Minibinder substitutions against a Streptomyces STAS domain protein

The target was a STAS domain-containing protein from Streptomyces. Its site combined loop and helix residues, with small nonpolar side chains, a tyrosine and a histidine lying among charged groups.

Target sequence: METRSPREDGQPSPARVRPGGPAPLLLQTVHEHRPGLGGISVLKARGTVDASNARLFSEALAEHVAHAGQAGEHPLLDLSEAYLACADAVRSLDRATGALAHTGRALSVVQPRPHVREALTSAGLPGIRVHATLASALDALTSREPPRERAYQPAYEPARPDPGGLG

Starting 80-residue minibinder: GLPELRRRFAYLMDKRLVFEALDFVIENKENEDFTRFHAEAVKARADTDPDYRQLKELTYQHLSSRRFLEIFNEVLAQPN

Here is the predicted structure of the unmutated complex.
Amino acid sequence: METRSPREDGQPSPARVRPGGPAPLLLQTVHEHRPGLGGISVLKARGTVDASNARLFSEALAEHVAHAGQAGEHPLLDLSEAYLACADAVRSLDRATGALAHTGRALSVVQPRPHVREALTSAGLPGIRVHATLASALDALTSREPPRERAYQPAYEPARPDPGGLG
Amino acid sequence: GLPELRRRFAYLMDKRLVFEALDFVIENKENEDFTRFHAEAVKARADTDPDYRQLKELTYQHLSSRRFLEIFNEVLAQPN
Repeated sequence: METRSPREDGQPSPARVRPGGPAPLLLQTVHEHRPGLGGISVLKARGTVDASNARLFSEALAEHVAHAGQAGEHPLLDLSEAYLACADAVRSLDRATGALAHTGRALSVVQPRPHVREALTSAGLPGIRVHATLASALDALTSREPPRERAYQPAYEPARPDPGGLG
Repeated sequence: GLPELRRRFAYLMDKRLVFEALDFVIENKENEDFTRFHAEAVKARADTDPDYRQLKELTYQHLSSRRFLEIFNEVLAQPN
């Protein structure tokens, strides 16, 4: 794995490179309107969050949350193409979402990869809610999900583990 | 079974897919024999292979399960 050569030649491929390596962190915001829910603001992260860009990531998250609040939209973070290479990324999420927890609100994190999901679940961040799919996140926002009264797996749809056939 | 898990882990590391190997380890963390295999592989190779060194660091960064870390650290502390 090289620092910048193989995967980031203008393609939105999953990063295969070493953490802190060649794949830049790309952030893109999409606004949508959903019937029965209103506006949603989705920040999509693509690439690796590491020590070199964790501050940028934290600032973008805070801006995303603030802008969504001002626009009256629900903030979501799509981590389906993101890799976390440092614990500072988890702390950045905690810092950016702490004010939401004070008001009973949360940033909806959708489709994290297993290592990202593991880190977020272990940290227990009160200002985030983690969902395996976008649909689950939207369902929770529509129902005004209560404080966590169940073991939290409602949107968690683990891929059926299938050790056979994968090479 | 454990042989299939070992083969997939080795395949992913051979292809230098370190984050995918980490994800695979996490998805199989309840299999304690596989956790030992992962720890043994890291112990054997992290000093000479940058991808295994990275995997070791990422494992500590992303896995906080007490039982997993007990097994992982037990293996790493054993003499060769």

The binder's second and fourth helices and nearby loops faced mainly target Y83–A87 and R113–S122. Every structure and outcome here reflects a computed view of the interface, with nothing measured in the lab. Each mutant was made from the running best, initially the starting design, and compared with it.

The first mutant was R8→Q/R16→A/F19→H, and predicted affinity fell sharply. Binder F19, in the second helix, had rested against target Y83, A85 and H115. Binder R16 had sat in a loop near the like-charged target R18, while R8 had no steady contact. The mutant could not be placed reliably. A smaller, more polar ring at 19 may have packed poorly, though that substitution was not isolated.

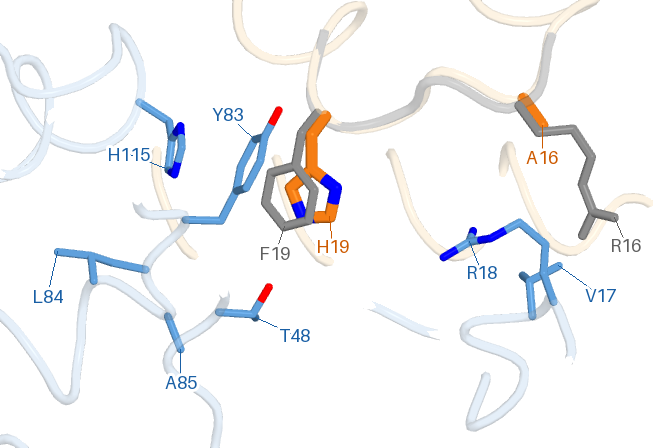
F19→H and R16→A near target R18, Y83, A85 and H115, with old side chains gray, new ones orange and target residues blue. The close-ups each come from a single predicted structure, whose polar contacts are dashed; a bond that most other predictions lack is treated as absent in the text.

The binder bearing R16→H/I26→E/E27→A was predicted to stick far worse than the running best. In the second helix, I26 had packed against target P114, H115 and E118, and E27 had formed a salt bridge with target R117. No dependable pose emerged. Glutamate at 26 plausibly replaced nonpolar packing with repulsion from target E118, and alanine at 27 could not keep the bridge.

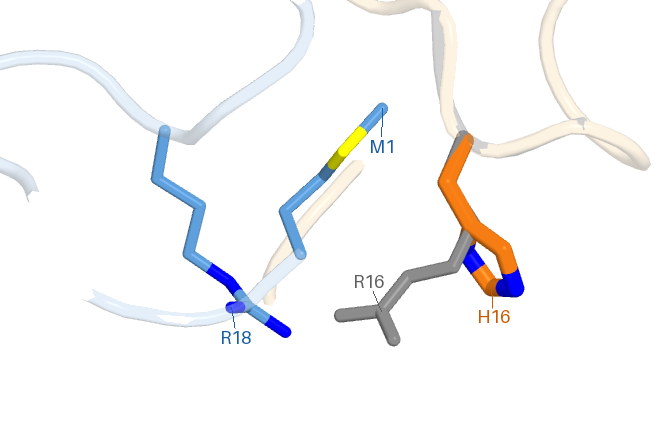
R16→H overlaid on the earlier pose, with target M1 and R18.

Modelling suggested that L22→G/D23→P left affinity far lower than before. Binder L22 had leaned on target H115. Binder D23 had paired with target R113, touched P114, and hydrogen-bonded to both the backbone and side chain of H115. The new arrangement was uncertain, but neither replacement offers that chemistry, and both could have destabilized the second helix.

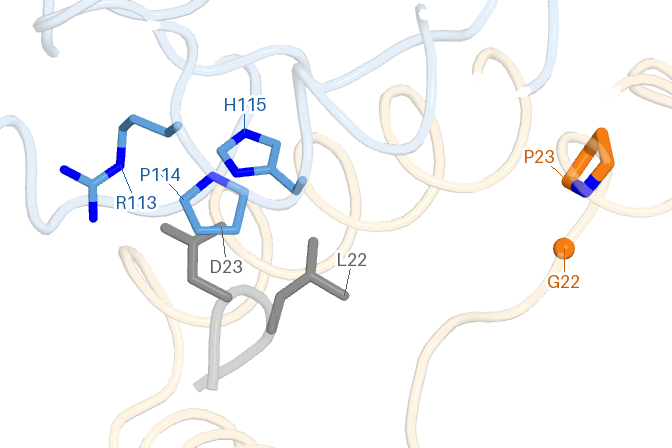
L22→G and D23→P overlaid on the earlier pose, with target R113, P114 and H115.

With E20→F/K29→H, the binder was expected to bind much less readily. Its second-helix E20 had hydrogen-bonded to target Y83, and its loop residue K29 had formed a salt bridge with target E118. Phenylalanine cannot make that hydrogen bond, and histidine is mostly uncharged. Both links were probably lost, although there was no trustworthy pose to check.

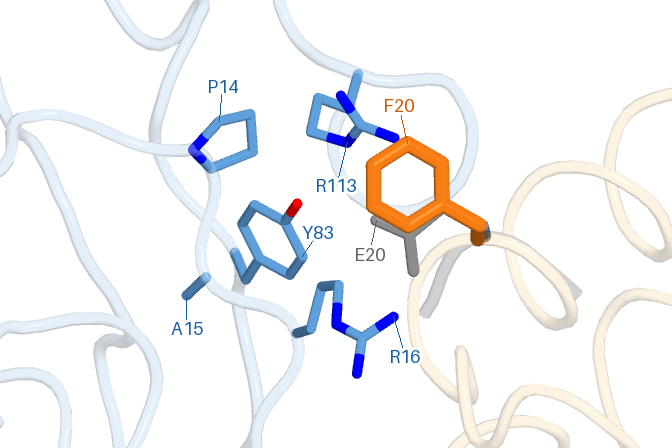
E20→F overlaid on the earlier pose, with target Y83 and R113.

Carrying L58→M/H62→K, the binder formed a far weaker predicted interaction than the running best. In the fourth helix, L58 had contacted target A85, while H62 had nestled against target L84 and H115 and hydrogen-bonded to their backbones. The mutant's position was unresolved. Flexible lysine was perhaps a poor substitute for a compact ring that both packs and hydrogen-bonds, though methionine may have contributed.

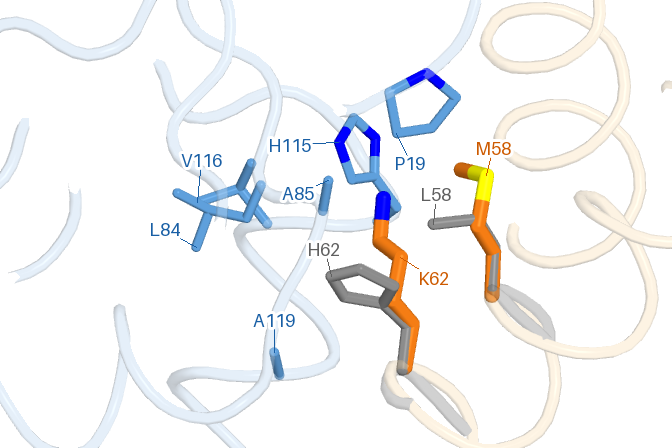
L58→M and H62→K overlaid on the earlier pose, with target L84, A85 and H115.

In a word, the prediction for K15→Y/L22→F was worse. Binder K15, in the first helix, had made no lasting contact, whereas L22 had touched target H115. A bulkier ring at 22 may have crowded that histidine, but without a reliable pose the cause stayed open.

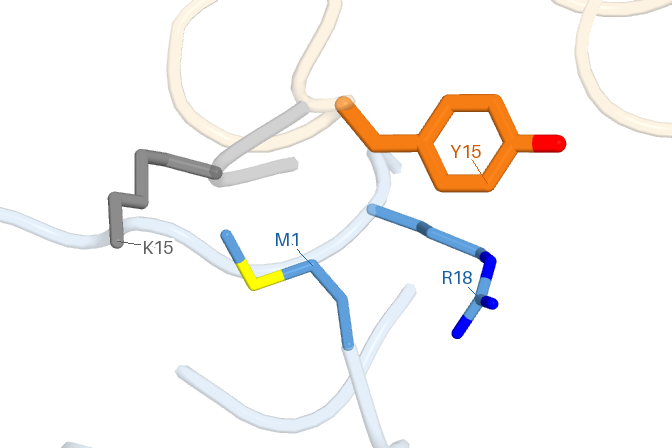
K15→Y overlaid on the earlier pose, with target M1 and R18.

Next came R8→Q/F19→N/Q61→A, and computed affinity worsened greatly. Binder R8 had lacked a steady partner, and Q61, in the fourth helix, had only grazed target A85 and C86. No convincing complex emerged. The likeliest cost was at 19, where a small polar amide could hardly reproduce the ring's packing against target Y83, A85 and H115.

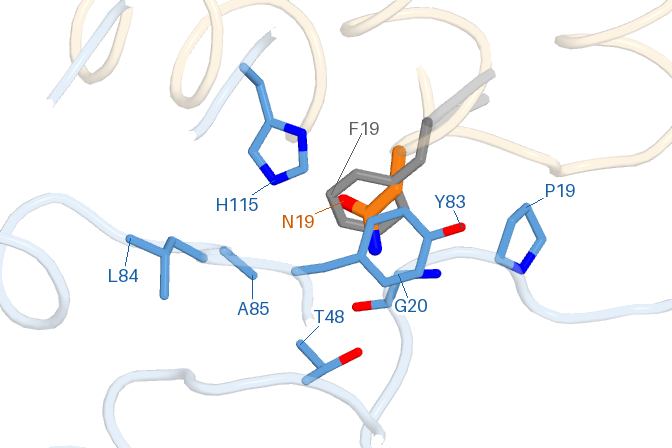
F19→N with target T48, Y83, A85 and H115.

The binder bearing K15→Y/R16→L/Q61→S was modelled as holding the target far less well than the running best, and its placement was unclear. Binder K15 and Q61 had contributed little contact, and replacing R16 removed a positive charge near target R18, which might have been expected to help. The contacts did not explain this result.

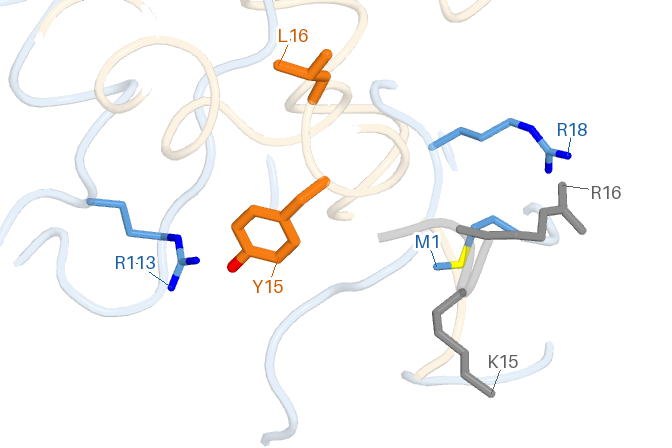
K15→Y and R16→L overlaid on the earlier pose, with target M1, R18 and R113.

The model suggested that D23→G alone left affinity much lower. No pose could be assigned with confidence. Glycine lacks the carboxylate that had linked the binder to target R113 and H115, and it also favors helices less. This single substitution supported the idea that D23 was a polar anchor.

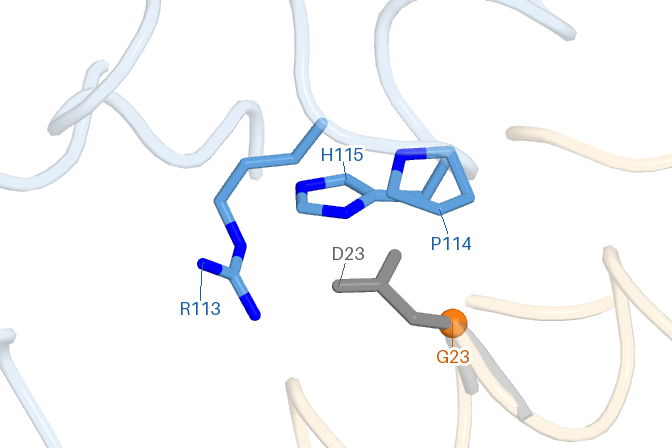
D23→G overlaid on the earlier pose, with target R113, P114 and H115.

With P3→E/E27→L/K56→Y, the binder was predicted to bind more readily, and this mutant became the running best. Binder L27 kept contact with target P114 but gave up the salt bridge to R117. Binder positions 3 and 56, in the first and fourth helices, had no steady contact before or after. The pose shifted, bringing binder F19 against target T48 and ending the packing of binder I26 against target E118. Leucine may have suited the nonpolar proline ring, but no substitution could be credited alone.

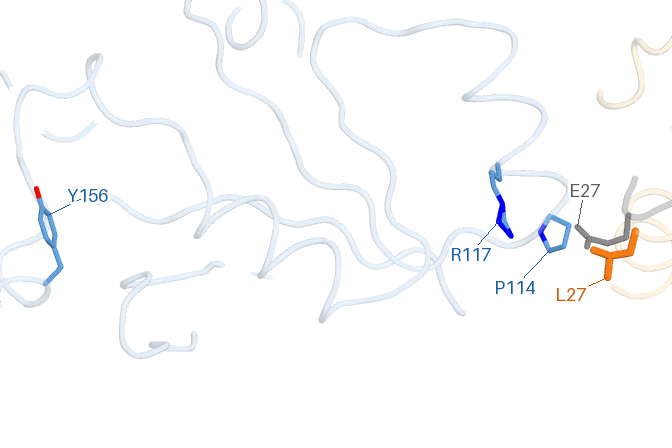
E27→L with target P114, R117 and Y156.

Carrying F19→N, the binder had a far weaker modelled interaction than the new running best and no well-defined pose. The phenylalanine had spanned target T48, Y83, L84, A85 and H115. Tested alone this time, the substitution suggested that this patch needed a broad nonpolar side chain, consistent with the earlier histidine and asparagine mutants.

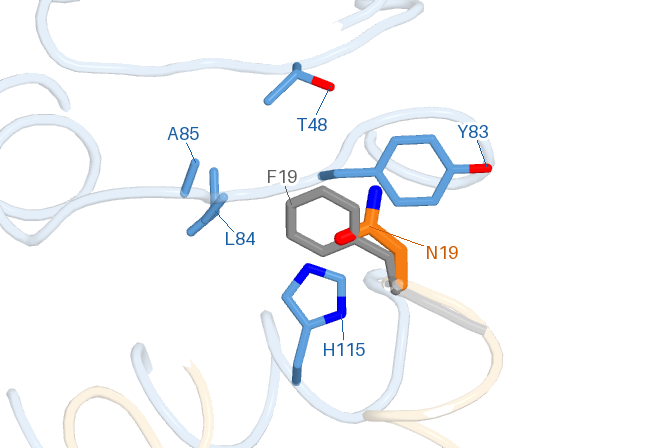
F19→N overlaid on the earlier pose, with target T48, Y83, L84, A85 and H115.

The computed verdict on Q61→F/L63→M was, in a word, better, and both substitutions were carried forward. Where glutamine had skimmed the surface, binder F61 lay against target L84, A85, C86 and A87. In the adjoining binder loop, M63 only brushed target E118, as leucine had. Binder F19 also reached target P19, while binder I26 regained its packing against target E118 and binder S64 gained a backbone hydrogen bond with it. Fuller nonpolar coverage at 61 seemed the likeliest reason, although the pair was not separated.

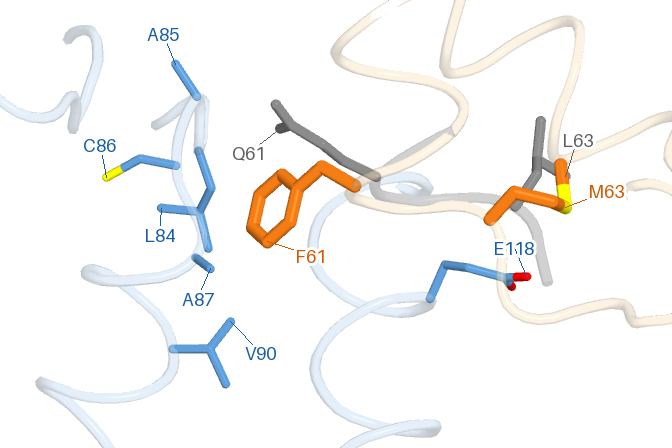
Q61→F and L63→M with target L84, A85, C86, A87 and E118.

For I26→L/Q54→E, predicted affinity dropped steeply. Binder L26 still met target P114, H115 and E118, while position 54, in the fourth helix, lost a glancing contact with target G20. The pose moved, and packing was lost between binder F19 and target P19 and between binder S64 and target E118. Different branching at 26 or the new charge may have been responsible, but these modest changes did not fully explain so large a drop.

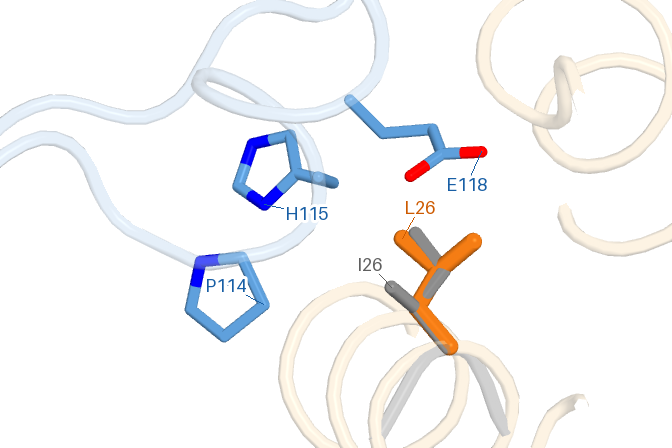
I26→L with target P114, H115 and E118, the old binder overlaid on the new pose.

The binder bearing I26→G/L58→M was expected to stick far worse than the running best and could not be positioned with certainty. Glycine removed the side chain that had covered target P114, H115 and E118, and may have loosened the helix. Methionine again replaced the leucine facing target A85, so either substitution could have mattered.

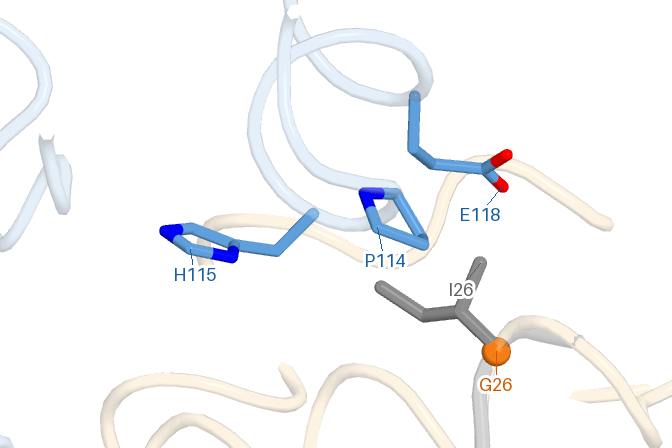
I26→G overlaid on the earlier pose, with target P114, H115 and E118.

Modelling indicated that I26→E/F61→W/H62→L left affinity far below that of the running best, with no credible pose. Glutamate put a charge where isoleucine had packed, tryptophan enlarged the ring facing target L84–A87, and leucine could not reproduce the hydrogen bond from binder H62 to the target L84 backbone. Each was a plausible cost.

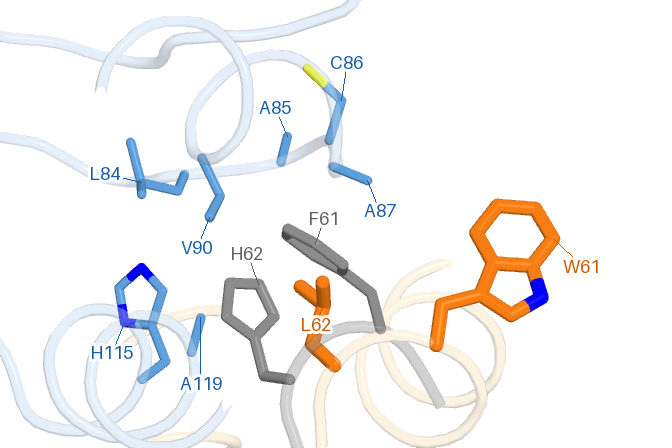
F61→W and H62→L overlaid on the earlier pose, with target L84–A87 and H115.

With F61→L, the binder was predicted to bind more readily, and the substitution was kept. Leucine retained contact with target A85, C86 and A87 but not L84, and binder F19 no longer packed against target P19 or L84. The gain was therefore not explained by added contacts. A smaller aliphatic side chain may simply have fitted these small residues more comfortably.

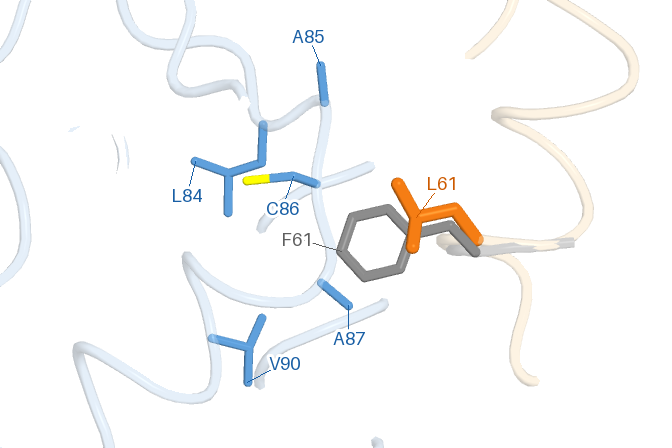
F61→L with target L84, A85, C86, A87 and V90.

The overall best design carried P3→E/E27→L/K56→Y/Q61→L/L63→M and was predicted to bind far better than the start.

Final sequence: GLEELRRRFAYLMDKRLVFEALDFVILNKENEDFTRFHAEAVKARADTDPDYRQLYELTYLHMSSRRFLEIFNEVLAQPN

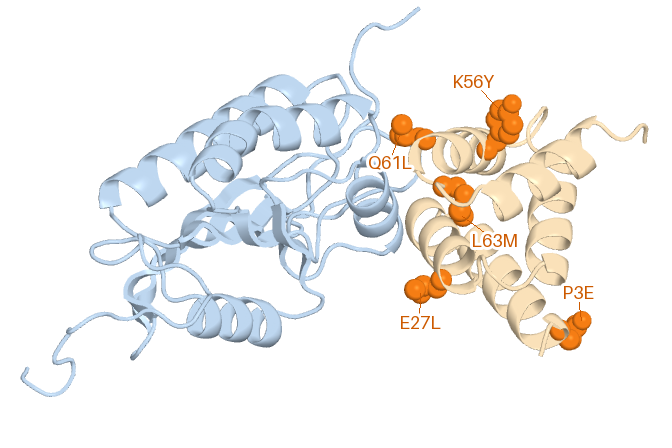
The final complex, with the target pale blue, the binder pale orange and side chains that differ from the start as orange spheres.

The predictions favored a second helix with a large nonpolar ring at 19, against target T48, Y83 and H115, and an aspartate at 23, engaging target R113 and H115. On the fourth helix they favored leucine over phenylalanine at 61, against target A85–A87. Single substitutions supported each of these preferences. Combined mutants pointed less firmly to binder L22, I26 and L27 around target P114 and H115, binder L58 against target A85, and binder H62 hydrogen-bonding to the target backbone. They also favored keeping binder E20 and K29 as polar partners for target Y83 and E118.

The changes to avoid, on these predictions, were smaller polar residues at 19, glycine or proline on the second helix's contact face, and, with less certainty, any of the tested replacements at 26, 58 or 62. Even the conservative I26→L appeared in a mutant with far weaker predicted binding, suggesting that side-chain shape mattered alongside nonpolar character.